Scientist: The starting design is an antibody Fv: VH: QVQLVQSGAEVKKPGSSVKVSCKASGYVSDNFDISWVRQAPGQGLEWIGGINLARNETNYNAKFQGRVTITVDKSTTTAYMELSSLRSEDTAVYFCARDPTLILHKVFYVWGQGTTVTVSS VL: DIQMTQSPSSLSASVGDRVTITCKASQSIDEDLAWYQQKPGKAPKFLIYAADIRASGVPDRFSGSGSGTDFTLTISSLQPEDFATYFCQQDYSFPLTFGQGTKLEIK

Its target is a recombinase from Acidithiobacillus: MRYLLDTCVLSELVKKHPDPRVVTWVDAREAVGFLSVLTLGELQKGVAKLVDGDKRAMLQDWIDVDLRARFVGRILPVNEHIASAWGGITGAAEQRGEKLPAIDSLLAATALVHHLTVATRNIVDLQRCQVPVVDPWEQI

In silico complex, binder last:
């Protein structure tokens, strides 16, 4: 099983007091975990919003060094195939009367194209995109 | 799950060197952290050093600097610790240990079974 | 180097007792403290990190507390399997250092 890790999962890991369920879940599956470039963008946005010098610098270094090194070859771009799949997902949802959030639907399109299960706490939003989802906080 | 399996017990003469291996298995990233910790008979735990492949950094306890080398073979997911100029006080169980990936804490979540190194003439 | 000093060095207790082990750092380490359990002939077992977060699978009777320089591991009702040596470890700065250990024996 291969996984696309949502921003909330990565944000949990970098907390001072990360949830041990998430830590254990990710640690066991790092080699089969993938990131979207959109996730890197969301993490970078989070860093850009910080005014704390030490915390901001530490998180920037974590993104630039730890994440990039540990996920080499497993950071997925938004390419033509994903954009086309995204159009299909969002078009089908609009026929159902639903308007999907752009980032979540792009993550879902990425997961579908690459045959990945999305790891997230935001189960409902990703399920509306009709993709496989797992919640690391609810691991049995 | 990640497991760490270490090489077997060693008996060494003073002045020689020992190289202990630690093979990781399971879903192991190419850029994992490994530390080495030792425990002399009846004594506490002593951190020797560790390697962070993602940052290309090796940190040694100053007590061992100049005598210890920590390396990793990514192709076999095996870490090595070589300790030179052995003395009788280097007699100990040597553990490799791994911290969880991507968290800010350096804690030893997974441990190898230990390798007994005995230094005697 | 940050020295970690545990108290007591050893103690005797009975099944069902409440036990407290302390760990003191030579300087502030915020909450960057872990606890380990070790039985004879075995590798240490990870119990607690970030001063108070139990590792996955660790029973509720184990709890950690503290910040800065003073830290406590509490076992609320001792079980037969809890008789072991306990170590604290700081991860605030290199070199990583351990307390000297506290041996918990059956009375």
């Amino acid at each position: 099983m291969r996984y696309l890790l949502d921003t909330c999962v990565l944000s949990e890991l970098v907390k001072k007091h990360p949830d041990p369920r998430v830590v254990t879940w990710v640690d066991a599956r790092e080699a089969v975990g993938f990131l979207s470039v959109l996730t890197l963008g969301e993490l970078q946005k989070g860093v850009a919003k910080l005014v704390d010098g030490d915390k901001r610098a530490m998180l920037q270094d974590w993104i630039d060094v730890d994440l990039r090194a540990r996920f080499v070859g497993r950071i997925l771009p938004v390419n033509e195939h994903i954009a086309s799949a995204w159009g299909g997902i969002t078009g089908a949802a609009e026929q159902r009367g639903e308007k999907l959030p752009a980032i979540d639907s792009l993550l879902a399109a990425t997961a579908l194209v690459h045959h990945l299960t999305v790891a997230t706490r935001n189960i409902v939003d990703l399920q509306r995109c009709q993709v496989p989802v797992v919640d690391p906080w609810e691991q049995i | 799950q990640v497991q760490l399996v270490q090489s077997g017990a060693e008996v060494k003469k003073p002045g020689s060197s020992v190289k202990v291996s630690c093979k990781a298995s399971g879903y192991v990233s190419d850029n994992f952290d490994i530390s080495w910790v030792r425990q002399a008979p009846g004594q506490g735990l002593e951190w020797i050093g560790g390697i962070n492949l993602a940052r290309n950094e090796t940190n040694y306890n100053a007590k061992f600097q100049g005598r210890v080398t920590i390396t990793v073979d990514k192709s076999t997911t095996t870490a090595y610790m070589e300790l030179s100029s052995l003395r009788s006080e280097d007699t100990a169980v040597y553990f490799c240990a791994r911290d969880p990936t991507l968290i800010l804490h350096k804690v030893f979540y997974v441990w190898g079974q230990g390798t007994t190194v005995t230094v005697s003439s | 180097d940050i020295q970690m000093t545990q108290s007591p060095s050893s103690l005797s207790a009975s099944v069902g007792d409440r036990v407290t082990i302390t760990c003191k750092a030579s300087q502030s380490i915020d909450e960057d403290l872990a606890w380990y359990q070790q039985k004879p002939g075995k590798a240490p077992k990870f119990l607690i990190y970030a001063a108070d977060i139990r590792a996955s699978g660790v029973p509720d009777r184990f709890s950690g507390s503290g910040s800065g320089t003073d830290f406590t591991l509490t076992i609320s009702s001792l079980q037969p399997e809890d008789f072991a040596t306990y170590f604290c470890q700081q991860d605030y700065s290199f070199p990583l250092t351990f307390g000297q250990g506290t041996k918990l024996e059956i009375k």

How does it sit?

Colleague: The structures and changes in binding are all predictions, not measurements. H: and L: mark the antibody's heavy and light chains, each numbered sequentially; target residues have no prefix.

CDR-H3 lies against the target's helices, with H:Leu102 nestled among Leu13, Trp62, Asp66, Leu67, Arg70 and Phe71. Salt bridges join H:Asp33 to Arg70, H:Arg55 to Asp61 and Asp66, and H:Arg98 to Asp27. The light chain covers His17, Pro18 and Pro20.

Scientist: Each round is compared with the parent, the best design so far. What does H:S29F do?

Colleague: It ranks worse. In CDR-H1, serine hydrogen-bonds to Glu30, whereas phenylalanine has no hydroxyl and finds no lasting partner. Nearby H:Tyr27 also loses Ala28 and Val32.

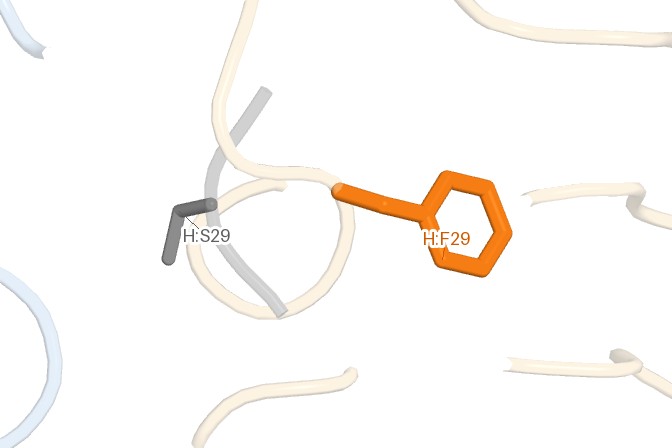
H:S29F, with the old binder overlaid on the new pose, the old side chain gray and the new orange; target residues, blue elsewhere, are too distant to draw. Here and below, any dashes link polar atoms that lie close in one sampled model; the discussion ignores those that don't recur across predictions.

Scientist: And H:R55I, in CDR-H2?

Colleague: It is predicted to bind more weakly. Isoleucine only grazes Val65 and Ala69, and losing arginine's salt bridges to Asp61 and Asp66 is the likely cost.

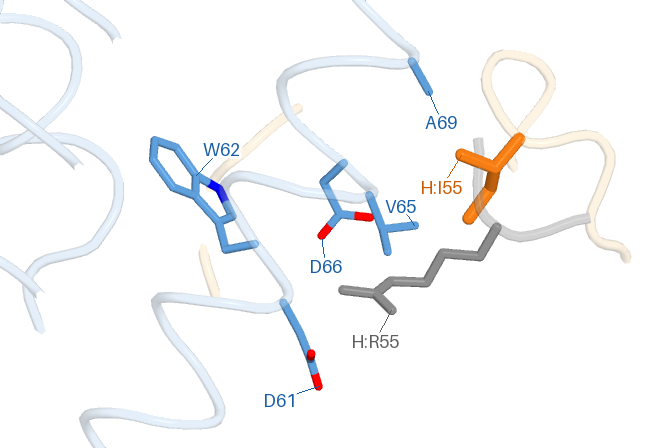
H:R55I with Asp61, Val65, Asp66 and Ala69.

Scientist: What about H:R98W + H:L102A + L:Y49F?

Colleague: That ranks far worse, and no reliable pose emerges. The mutations remove the charge facing Asp27, most of the central leucine's bulk, and the framework tyrosine's hydroxyl, which presumably makes its bond to the Pro18 backbone. Their effects cannot be separated.

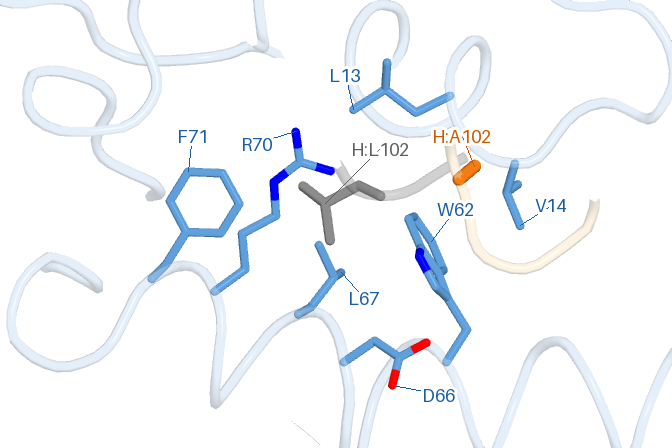
H:L102A with Leu13, Trp62, Leu67 and Phe71.

Scientist: How does H:R98Y + H:Y109I + L:A50S fare?

Colleague: It is a far poorer predicted binder. Both CDR-H3 positions let go of Asp27. The new CDR-L2 serine hydrogen-bonds to His17 and the Lys16 backbone, but apparently cannot compensate.

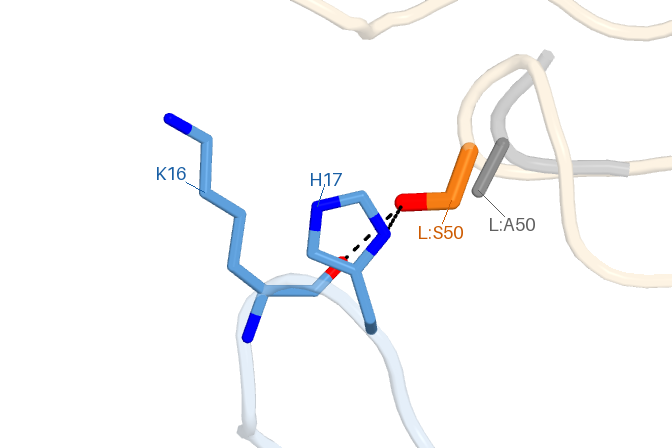
L:A50S with Lys16 and His17.

Scientist: And H:S29Y + H:N31D + H:L102Y?

Colleague: The calculation strongly disfavors it. The parent's serine bonds to Glu30 and its asparagine to the Ala69 backbone, but the variant cannot be placed with confidence. Tyrosine may be too large for the leucine's pocket, though this round does not isolate that.

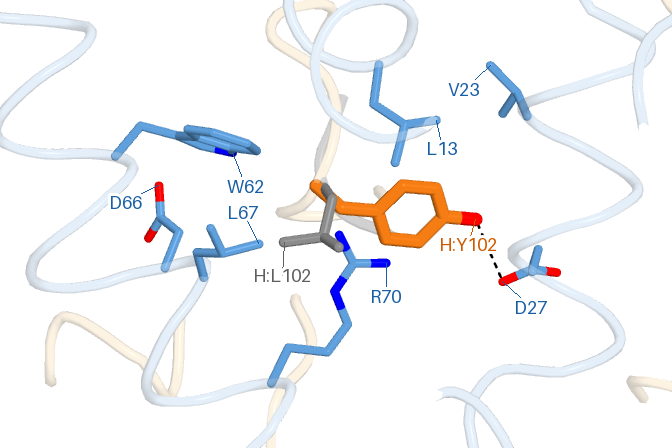
H:L102Y with Leu13, Trp62, Leu67 and Arg70.

Scientist: What comes of H:F32D + H:R98H + L:E31S?

Colleague: It ranks far worse, with no dependable pose. Arginine's bridge to Asp27 and the CDR-L1 glutamate's contact with His17 are both at stake, while H:Phe32 has no stable target contact to lose.

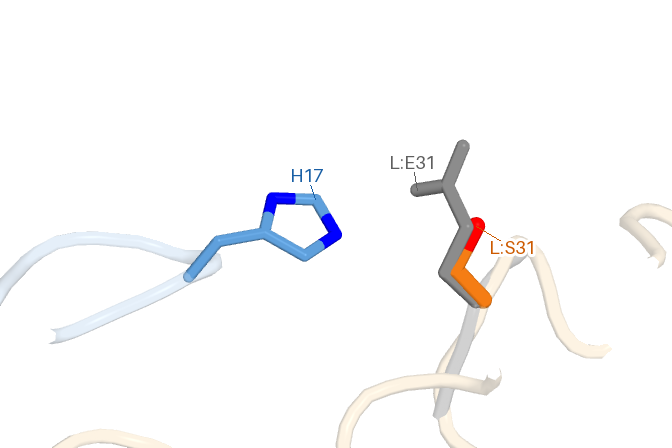
L:E31S with His17, the variant overlaid on the parent's pose.

Scientist: What about H:F32E alone?

Colleague: It is predicted to bind far more weakly. Its placement is uncertain, and the parent's contacts do not explain why. Perhaps the ring supports CDR-H1, or an acid is unwelcome near Asp27 and Glu30; either would also fit the aspartate variant.

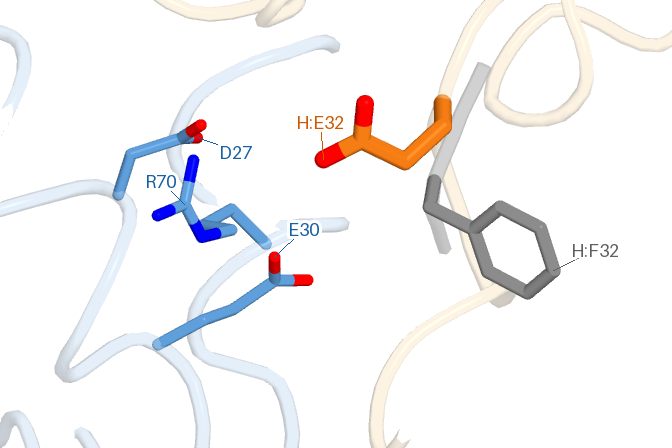
H:F32E with Asp27, Glu30 and Arg70.

Scientist: And H:R98H alone?

Colleague: It is a poorer predicted binder. Histidine still touches Asp27 and hydrogen-bonds to it, but is mostly neutral, and the salt bridge disappears. That suggests the charge itself matters here.

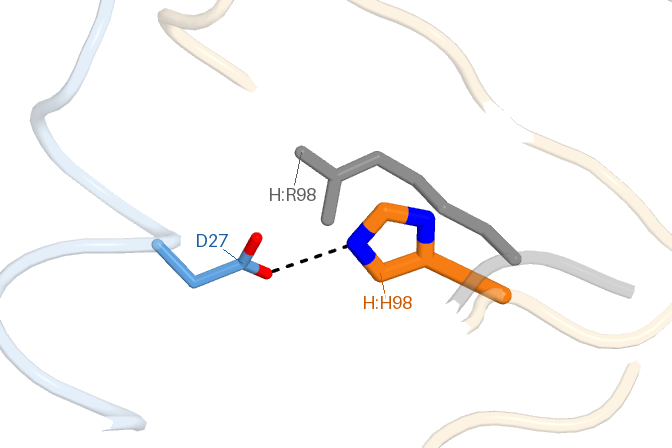
H:R98H with Asp27.

Scientist: How about H:Y27F + H:R98F + L:Y49I?

Colleague: It is heavily disfavored by the calculation, which gives no trustworthy pose. In the parent, H:Tyr27 rests on Ala28, Arg29 and Val32, and L:Tyr49 on Pro18 and Pro20. Changing either could add to the loss of charge beside Asp27.

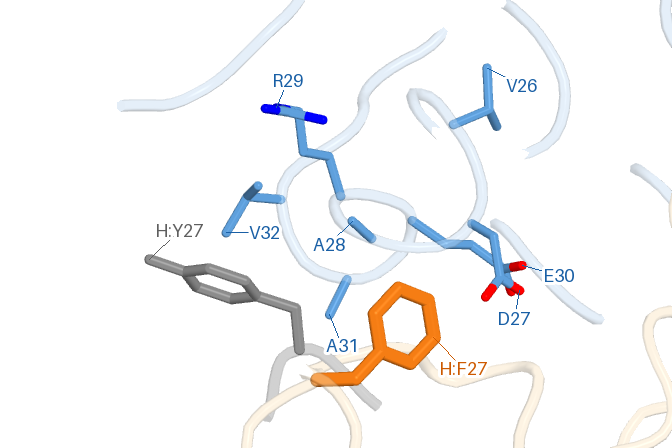
H:Y27F with Ala28, Arg29 and Val32, the variant overlaid on the parent's pose.

Scientist: What does L:A50H do?

Colleague: It ranks worse. Alanine simply lies against His17; histidine adds a hydrogen bond there and reaches Lys16. Those gains leave the result unexplained, although burying a larger polar group can be costly.

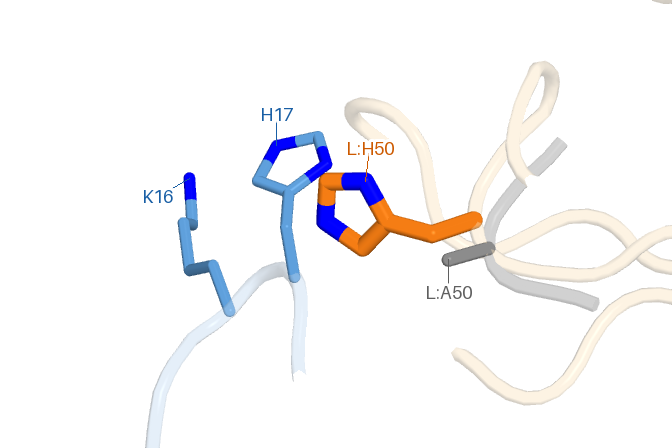
L:A50H with Lys16 and His17.

Scientist: And H:R55Q + H:I103Y + L:I53L?

Colleague: It is a much poorer predicted binder, without a credible pose. Glutamine cannot form the salt bridges to Asp61 and Asp66. Tyrosine may crowd the spot where H:Ile103 meets Leu13 and Val23, and leucine changes the shape facing His17 and Pro20. Any of these could contribute.

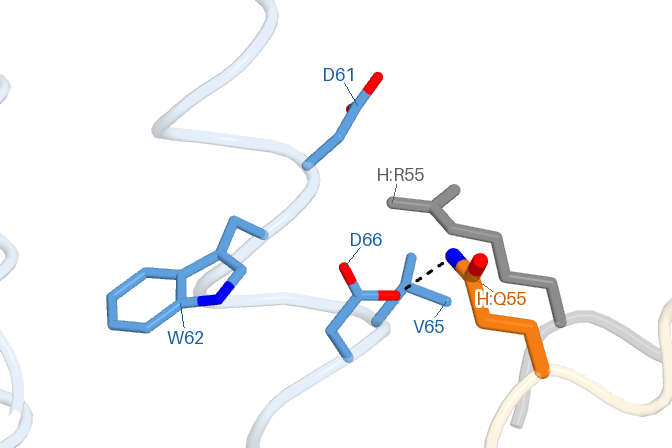
H:R55Q with Asp61, Val65 and Asp66.

Scientist: What happens with H:Y109H?

Colleague: It is predicted to bind more tightly and becomes the parent. At the end of CDR-H3, tyrosine only leans on Asp27. Histidine keeps that contact and adds a hydrogen bond, which probably suits the acid better.

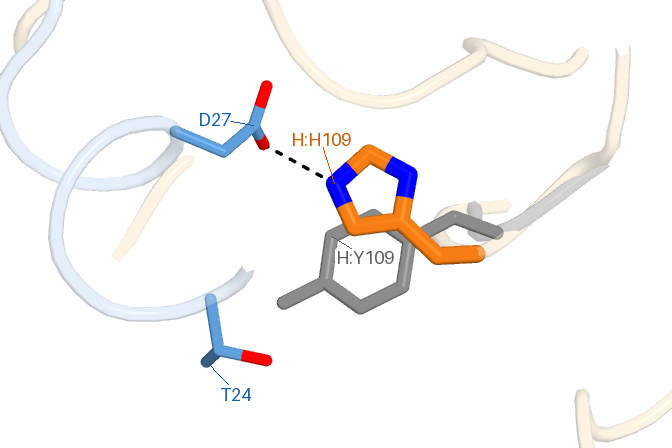
H:Y109H with Thr24 and Asp27.

Scientist: On that parent, what about H:R98K + H:L104F + L:A55L?

Colleague: It ranks better, and all three mutations carry forward. This parent's arginine bridges to Asp27 and Glu30; lysine keeps only Asp27 and sits near the like-charged Arg70. Phenylalanine retains leucine's contacts with Val14 and Met58 and extends to Leu59 and Trp62. L:Leu55 brushes Pro20, as alanine does, and also Thr24. Fuller coverage of the hydrophobic patch by phenylalanine is a plausible explanation, but no variant isolates it.

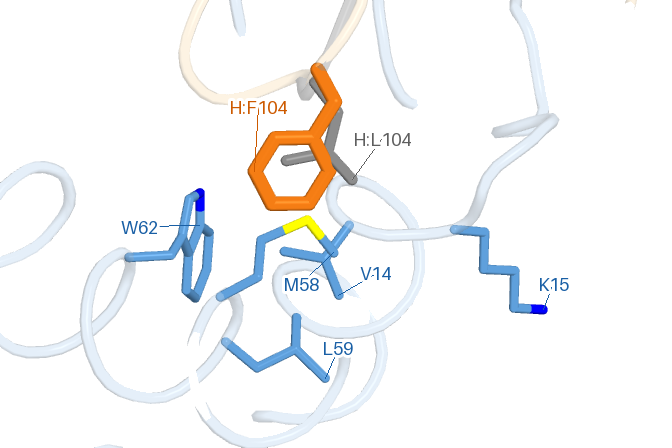
H:L104F with Val14, Met58, Leu59 and Trp62.

Scientist: And L:I53T?

Colleague: It is favored by the calculation and joins the parent. This CDR-L2 position still rests on Pro20, but now hydrogen-bonds to His17 instead of merely touching it. L:Glu31 and L:Asp52 gain hydrogen bonds to His17 too, so the smaller, polar threonine may let a network form.

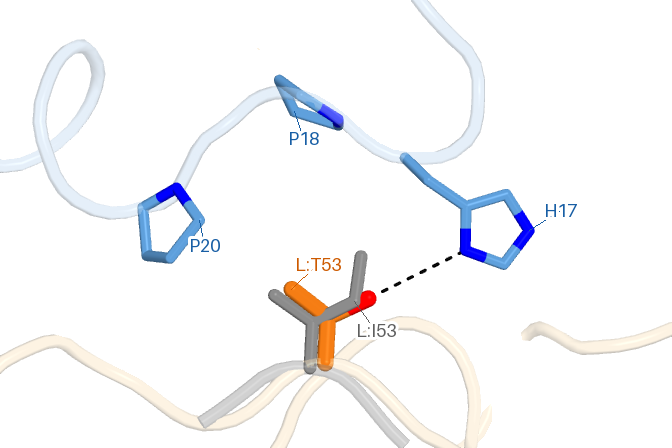
L:I53T with His17, Pro18 and Pro20.

Scientist: What does H:P100F do?

Colleague: It ranks about the same, so the parent stays. The CDR-H3 proline touches Val23, and phenylalanine also reaches Thr24 and Asp27. New contacts form with Arg70, but H:Tyr27 loses Arg29 and a backbone hydrogen bond with Glu30, so gains and losses may cancel.

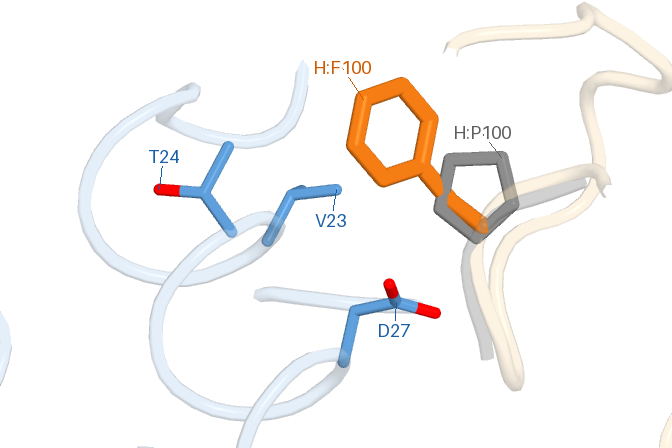
H:P100F with Val23, Thr24 and Asp27.

Scientist: Which design is best overall?

Colleague: The one carrying H:R98K + H:L104F + H:Y109H + L:I53T + L:A55L. It has a confidently modelled interface and is predicted to bind far more tightly than the start: VH: QVQLVQSGAEVKKPGSSVKVSCKASGYVSDNFDISWVRQAPGQGLEWIGGINLARNETNYNAKFQGRVTITVDKSTTTAYMELSSLRSEDTAVYFCAKDPTLIFHKVFHVWGQGTTVTVSS VL: DIQMTQSPSSLSASVGDRVTITCKASQSIDEDLAWYQQKPGKAPKFLIYAADTRLSGVPDRFSGSGSGTDFTLTISSLQPEDFATYFCQQDYSFPLTFGQGTKLEIK

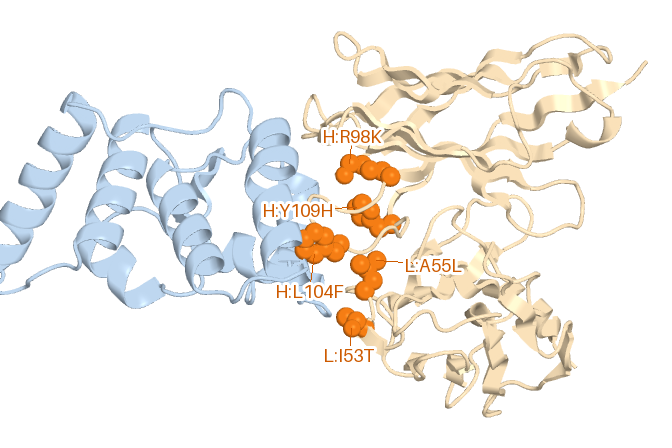
The final complex, target pale blue and binder pale orange, with side chains that differ from the start as orange spheres.

Scientist: So what does this target want from a binder?

Colleague: The predictions favor a hydrophobic CDR-H3 center: H:Leu102 in its pocket, H:Ile103 against Leu13 and Val23, and probably an aromatic H:Phe104 reaching Leu59 and Trp62. Around it, they favor complementary charges, with H:Arg55 facing Asp61 and Asp66, and H:Lys98 or H:Arg98 facing Asp27. Hydrogen bonding is favored from H:His109 to Asp27 and from L:Thr53 to His17. H:Asp33 on Arg70 and H:Thr101 on Asp27 and Glu30 also support the modelled interface, though neither is varied.

They disfavor removing either positive charge, making H:Phe32 acidic, or putting a ring in place of the small H:Ser29 or L:Ala50. Extra contacts alone do not ensure a better predicted binder.